# Tuning a nanobody against a Mitsuokella STAS domain protein

The site on this STAS domain-containing protein from Mitsuokella posed a problem of mixed chemistry. Its helices presented leucine, valine and tryptophan side chains among charged and polar ones, so a binder had to cover greasy patches without stranding charges away from water.

Target sequence: MKYVFISDDTATVAVDGRYDLVRNVEVTKEIQDALGQGCRRIHIDLSKTTYIDSSVEWSWIRMYRRVGDTNFRLSGASGMVLDALRTAKFDKWIR

Starting nanobody sequence: QVKLQQSGGGLVQPGGSLRLSCAASESLSSFVLVGWYRQAPGNQRELVATIASDGRIYYADSVKGRFTISRDNAKNTVYLQMNNLEPGDTAVYYCNLVRKSDEFWFDNYWGQGTQVTVSS

Computed backbone of the complex, before any changes:
């Protein structure tokens, strides 16, 4: 896996730079594999991410619906990415 | 349901050129990404080039400046022009079309694969 790292039952996503549509398609494939392996939690680590697009937010909605609110979290957002999260009302998952 | 027909592979010497084609049974406008992956023996499949629905183009670093992706919407066909080929480009090349899915995020459609062999 290029973007997803599994530890215990958690699939952690880390995208360096642009988390755009192309990266999102790859990430969702890796998340599906991780869930198939028994992961029950998803963590999106945005500490190295400098850009997100609306396709990513669309996919995150489906991720949190799949694993449940308490099993989905975001971390590490700064700058324009953090502003985008606040605009889209995703800041409730920043933990 | 979506059918993809690839053509254009083959054997070529280093420095040579090939053009791959992938014709779709549906309009390319129904897909958010149209592009190409490749898989060499013993390796994982890797993204080579893709065109997003907004017109942005992505190339893997290993092919930048040598490969050009294009599309012909009237023919529902995506192309990969491969110039200055190297032995490391030897792989099966797959066209890939991506569409949003209600169930799991994205549906991926794959061509049958076309062998490209660059022999020294």
């Amino acid at each position: 896996m290029k973007y997803v790292f599994i530890s215990d039952d958690t699939a952690t996503v880390a995208v360096d730079g642009r988390y755009d549509l192309v990266r999102n398609v790859e990430v969702t494939k890796e998340i599906q594999d991780a869930l198939g392996q028994g992961c029950r939690r998803i963590h999106i680590d945005l500490s190295k991410t400098t850009y997100i697009d609306s396709s990513v937010e669309w996919s995150w909605i489906r991720m949190y619906r799949r694993v449940g609110d308490t099993n989905f979290r975001l971390s590490g957002a700064s700058g324009m990415v953090l502003d985008a999260l606040r605009t889209a009302k995703f800041d409730k998952w920043i933990r | 349901q979506v059918k993809l027909q690839q053509s254009g592979g083959g054997l070529v010497q280093p420095g040579g050129s090939l053009r791959l084609s992938c014709a779709a049974s549906e309009s390319l406008s129904s897909f958010v990404l149209v592009g190409w992956y490749r898989q060499a023996p013993g390796n994982q499949r890797e993204l080579v080039a893709t065109i997003a629905s907004d017109g942005r183009i992505y190339y893997a670093d290993s092919v930048k400046g040598r490969f050009t992706i294009s599309r012909d919407n009237a023919k529902n066909t995506v192309y990969l022009q491969m110039n200055n080929l190297e032995p490391g480009d030897t792989a099966v090349y797959y066209c890939n079309l991506v569409r949003k899915s209600d169930e799991f995020w994205f549906d991926n459609y794959w061509g049958q694969g076309t062998q490209v062999t660059v022999s020294s």

All structures and binding effects here came from a structure prediction model and are, at best, reasonable guesses rather than measurements. Numbering is sequential along each chain, not by an antibody scheme.

Initially, the nanobody's CDR1 lay against target Leu21, Val22 and Val25, with CDR2 beside Val22 and Arg23. CDR3 reached the helices bearing target Thr28 and Trp58, and framework Tyr37 hydrogen-bonded to target Glu26. Each candidate carried one nanobody substitution and was compared with the reference, the best design up to that point.

## 1. L33W

With L33W in CDR1, predicted binding was much weaker. Leu33 had rested against target Leu21, Val22 and Val25, whereas the tryptophan candidate had no reliable pose. The indole was probably too bulky for this hydrophobic patch.

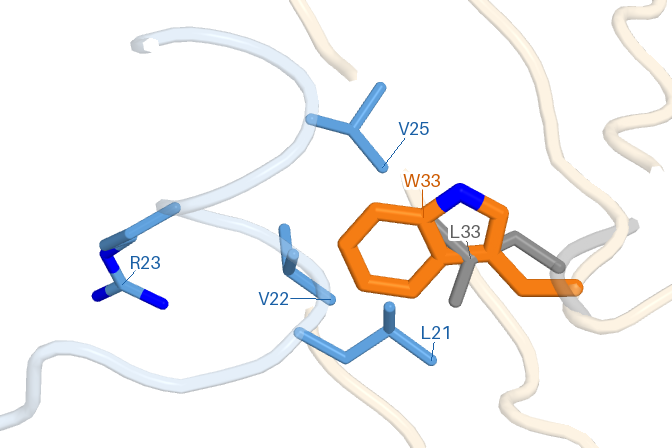
L33W is overlaid on the earlier pose near target Leu21, Val22 and Val25, with the old side chain gray, the new one orange and target residues blue. Dashes in these pictures mark polar contacts in a single prediction; the discussion ignores those that don't recur across predictions.

## 2. F104E

F104E in CDR3 left predicted affinity about the same. Phe104 had only grazed target Gln32, and Glu104 formed a backbone hydrogen bond to target Arg62. In this pose the ring apparently had little to lose.

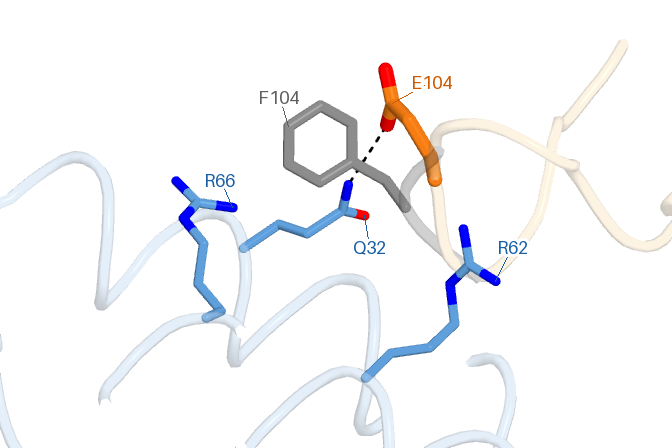
F104E is shown with target Gln32, Arg62 and Arg66.

## 3. W105Y

By the model, W105Y in CDR3 made the candidate neither more nor less likely to bind. Trp105 had contacted target Thr28, Gln32, Trp58, Ser59, Arg62 and Met63, and hydrogen-bonded to the Ser59 backbone. Tyrosine merely brushed Thr28 and Trp58, and hydrogen bonds to target Glu26 and Lys29 disappeared. Nanobody Phe104 gained contact with target Leu35, perhaps compensating in part, but the contacts did not fully explain the tolerance.

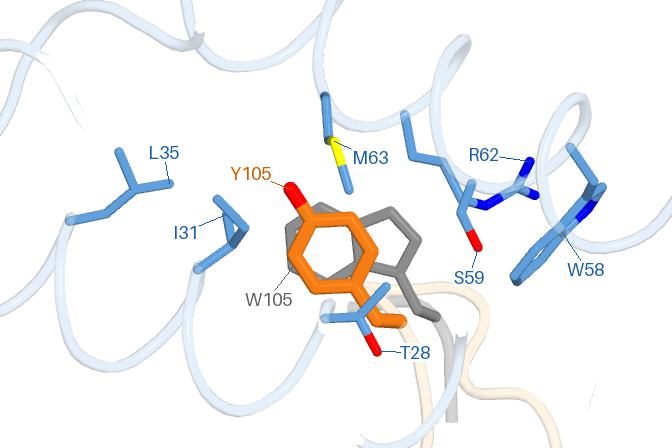
W105Y is shown among target residues including Thr28, Trp58, Ser59 and Met63.

## 4. D102T

The CDR3 substitution D102T had no appreciable effect on predicted binding. Asp102 had only skimmed target Arg62, and threonine made no persistent contact. Being near an arginine did not seem to make the negative charge useful.

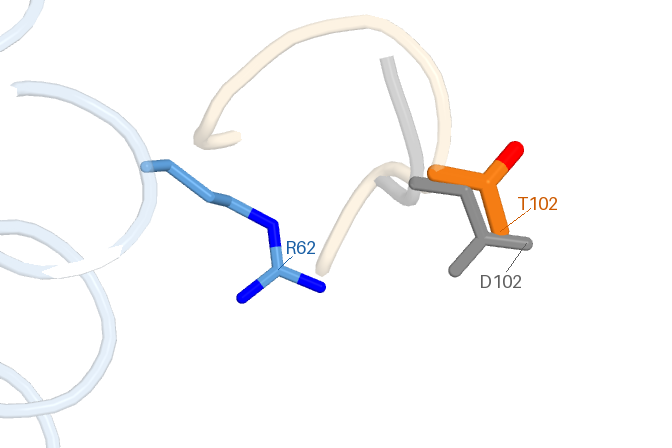
D102T is shown beside target Arg62.

## 5. L33I

L33I was expected to reduce affinity sharply. Leucine's contacts with target Leu21, Val22 and Val25 gave way to a complex the model could not place with confidence. Isoleucine is the same size but branches nearer the backbone, so this result and the tryptophan one suggested that shape mattered here, beyond hydrophobicity.

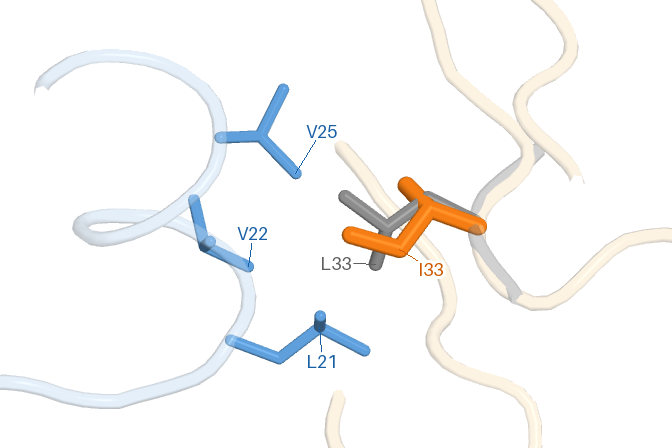
L33I is overlaid on the earlier pose with target Leu21, Val22 and Val25.

## 6. D102Q

Predicted affinity was essentially unchanged by D102Q. Glutamine gave up aspartate's marginal contact with target Arg62 and found no lasting partner, while nanobody Trp105 lost its hold on target Ser59. Position 102 appeared to contribute little, and the starting design remained the reference.

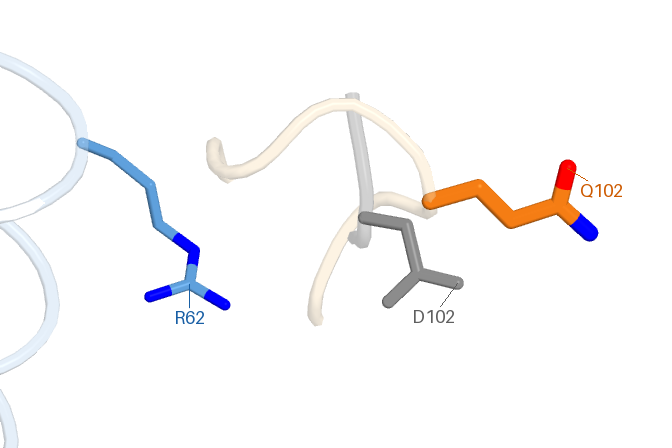
D102Q is shown next to target Arg62.

## 7. T50A

T50A in CDR2 was expected to enhance affinity. Thr50 had pressed against target Val22; alanine scarcely reached it, but framework Leu47 now packed there. Trimming a branched, partly polar side chain may have let the valine settle against a more hydrophobic partner. The gain came despite lost contacts from nanobody Leu33 to target Val25 and from Trp105 to target Ser59. This candidate became the reference.

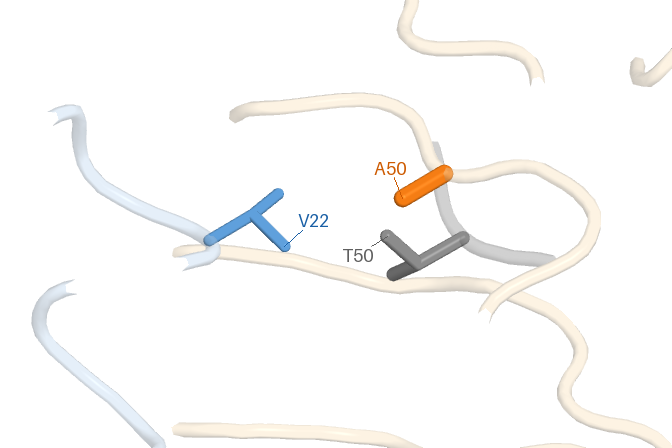
T50A is shown with target Val22.

## 8. F106I

F106I in CDR3 made the candidate far less likely to bind, by the model. Phe106 had spanned target Leu21, Asn24, Val25, Thr28 and Trp58, whereas isoleucine met only Thr28 and Lys29. Nanobody Leu33 and Leu47 also left target Val22 as contacts shifted. A short, branched side chain seemingly could not bridge the helices as the flat ring had.

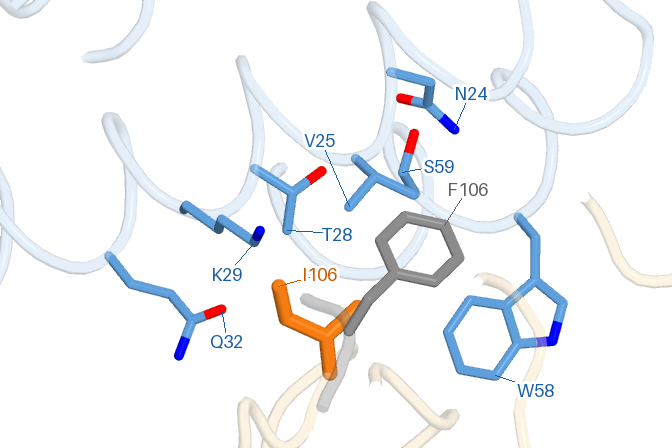
F106I is shown with target residues including Val25, Thr28, Lys29 and Trp58.

## 9. E103Q

Predicted binding was stronger with E103Q in CDR3. Glu103 had lightly touched target Arg62, and Gln103 made similarly faint contacts with Trp58, Arg62 and Arg66. These did not explain the gain, especially as a negative charge had been removed near arginines. The neutral amide may have been easier to shield from water, or may have helped the loop settle. The substitution joined T50A in the new reference.

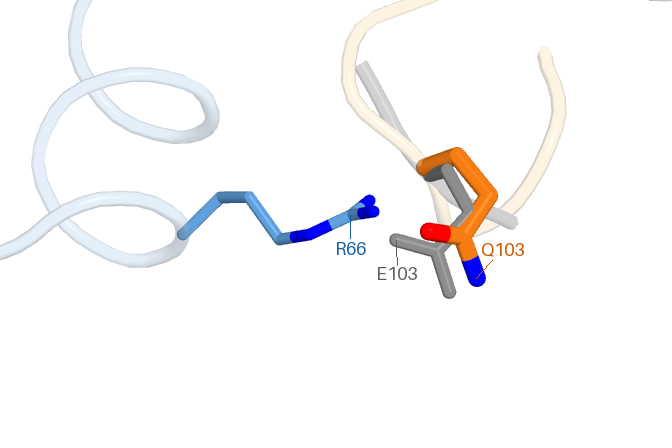
E103Q is shown near target Arg66.

## 10. F106H

F106H greatly weakened predicted binding. Histidine stayed against target Val25 and hydrogen-bonded to Thr28, but lost phenylalanine's packing on Leu21, Asn24 and Trp58. A smaller, polar ring was apparently a poor replacement for that broad nonpolar surface, even with a hydrogen bond.

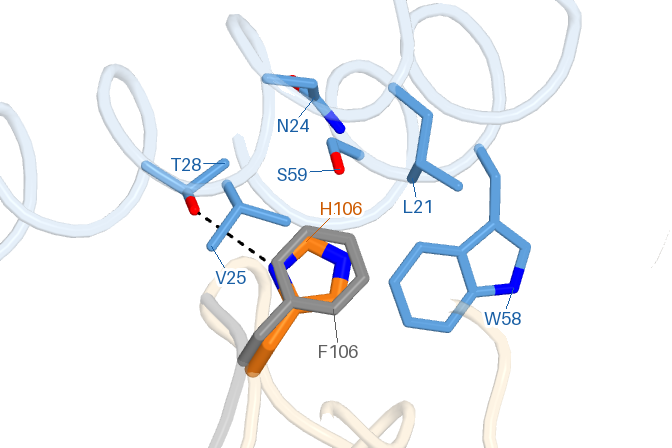
F106H is shown with target residues including Leu21, Val25, Thr28 and Trp58.

## 11. F106L

A large drop in affinity was expected from F106L. Leucine retained target Val25 and Thr28 and made a backbone hydrogen bond to Gln32, but no longer lay against Leu21, Asn24 or Trp58. Nanobody Leu33 lost target Leu21 as well. Hydrophobicity without the phenyl ring's reach seemed insufficient.

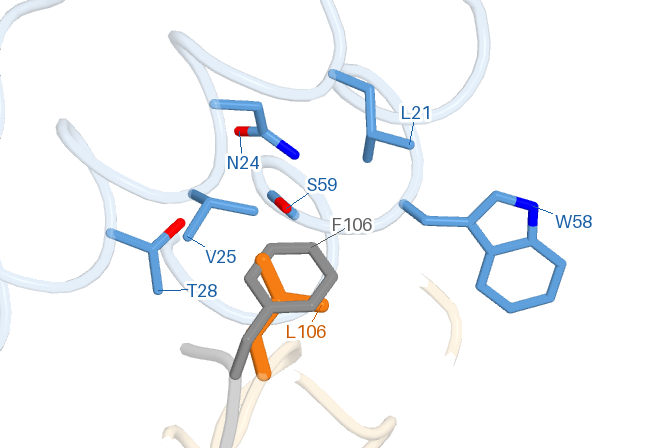
F106L is shown amid target Leu21, Asn24, Val25, Thr28, Trp58 and Ser59.

## 12. F104S

With F104S, the candidate was less likely to bind, by the model. In the current reference, Phe104 nestled among target Thr28, Ile31, Gln32, Leu35, Arg62, Met63 and Arg66, with a backbone hydrogen bond to Ser59. Serine only grazed Gln32 and Arg62, while nanobody Trp105 moved onto Arg62 and Met63, possibly softening the loss.

Glutamate had been tolerated here when the ring was peripheral. The same position could evidently matter more once the modelled interface had shifted.

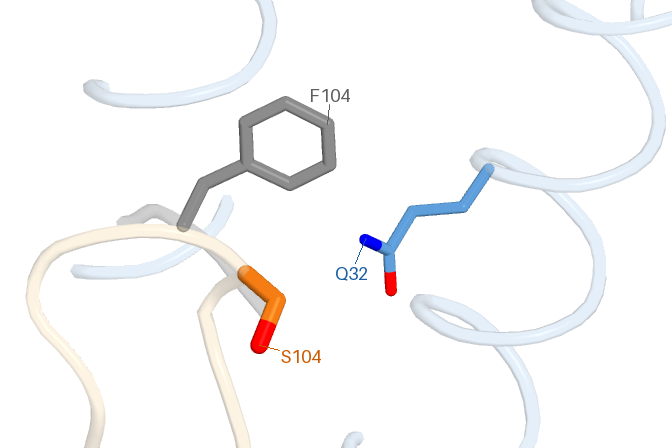
F104S is shown near target Gln32, with the previous binder overlaid on the new pose.

## 13. Y58I

Y58I in CDR2 was expected to reduce affinity substantially. Nanobody Tyr58 had covered target Asp20 and Val22, which isoleucine hardly reached. Nanobody Arg56 lost its salt bridge to target Asp53 and sat near the like-charged target Arg18, and the Tyr37 hydrogen bond to target Glu26 vanished. The aromatic ring probably helped hold this edge in register.

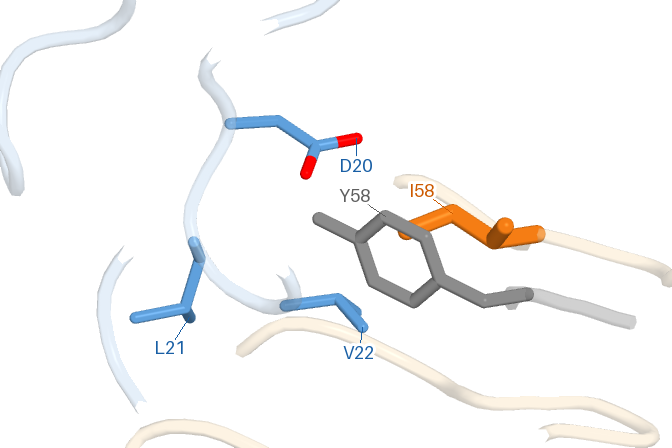
Y58I is shown with target Asp20, Leu21 and Val22.

## 14. F104Y

Predicted binding was far weaker with F104Y. Tyrosine lay against target Trp58 instead of occupying phenylalanine's niche around Ile31, Leu35 and Met63. Nanobody Asp102 gained a salt bridge to target Arg62, but nanobody Arg56 approached the repelling target Arg18. The niche may have lacked room or a partner for the hydroxyl, although the contacts did not establish why tyrosine fared worse than serine.

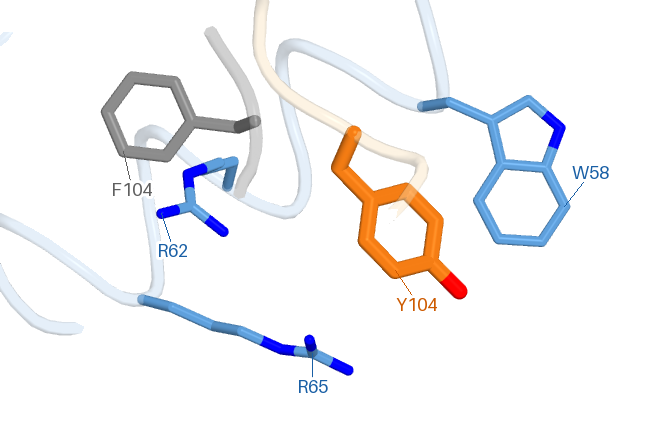
F104Y is shown with target Trp58, Arg62 and Arg65, with the previous binder overlaid on the new pose.

## 15. F106A

By the model, F106A left the candidate much less likely to bind. The ring that had linked target Leu21, Asn24, Val25, Thr28 and Trp58 was cut to a methyl group, and no dependable pose emerged. As with isoleucine, histidine and leucine, the likely cause was failure to fill phenylalanine's space.

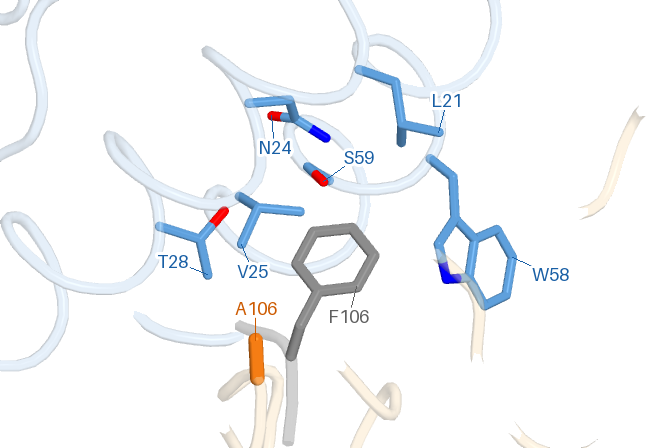
F106A is shown with target residues including Leu21, Val25, Thr28 and Trp58.

## 16. N108I

N108I in CDR3 was expected to reduce affinity. Asn108 had only brushed target Val25 in the reference, while isoleucine packed against it, so the contacts offered no explanation. One possibility was that a branched side chain suited the base of the loop less well than asparagine.

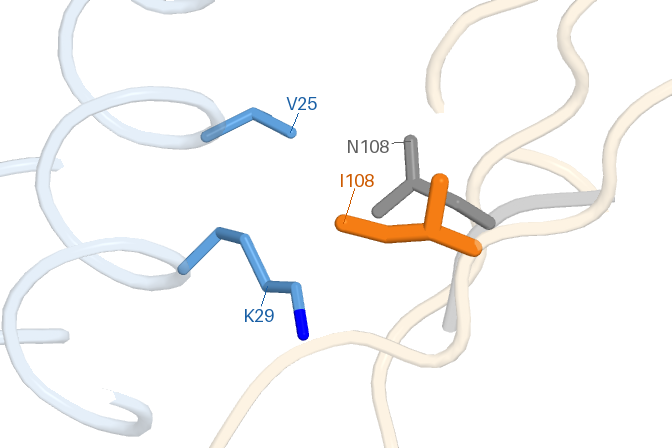
N108I is shown with target Val25 and Lys29.

## 17. S101Y

S101Y in CDR3 produced much weaker predicted binding. Ser101 had made slight contact with target Trp58, and tyrosine made no consistent contact. So small a loss could hardly account for the result; the bulky ring may have disturbed the loop's conformation.

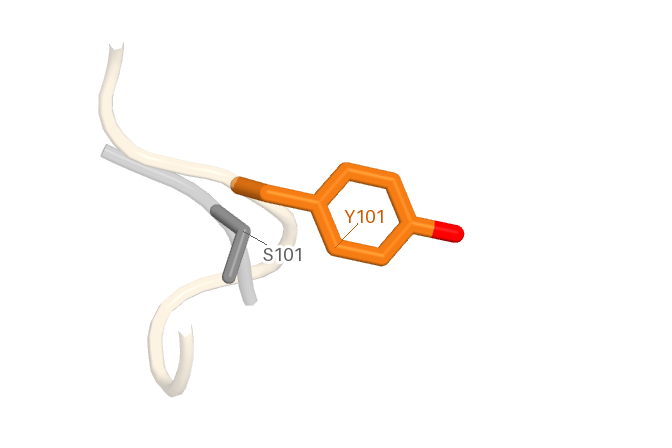
S101Y is shown with no target residue close enough to be drawn.

## What the predictions favored

The best design carried T50A and E103Q. Its predicted binding was much stronger than that of the starting nanobody, although the modelled interface was only moderately confident.

Final nanobody sequence: QVKLQQSGGGLVQPGGSLRLSCAASESLSSFVLVGWYRQAPGNQRELVAAIASDGRIYYADSVKGRFTISRDNAKNTVYLQMNNLEPGDTAVYYCNLVRKSDQFWFDNYWGQGTQVTVSS

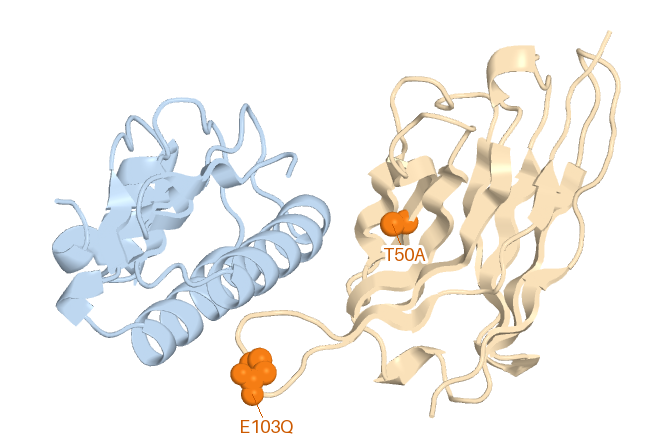
The final complex is shown with the target pale blue, the nanobody pale orange and the side chains changed by T50A and E103Q as orange spheres.

The predictions favored two CDR3 phenylalanines as anchors: Phe106 bridging target Leu21, Val25 and Trp58, and Phe104, in the final pose, reaching target Ile31, Leu35 and Met63. Around target Val22, they favored leucine at nanobody position 33, the aromatic Tyr58 and a small alanine at 50, alongside Leu47. Nanobody Tyr37 and Arg56 supplied polar links to target Glu26 and Asp53, though neither was varied.

Neutral glutamine was preferred to glutamate at nanobody position 103, while 102 and 105 tolerated the substitutions tried in the starting design. The changes to avoid, by the model, were smaller or more polar replacements for the two anchors, added bulk or altered branching at 33, and isoleucine at 58. Large hydrophobic residues at the lightly contacting positions 101 and 108 were also disfavored: this target appeared to want closely fitted nonpolar side chains at a few positions, rather than more hydrophobic surface overall.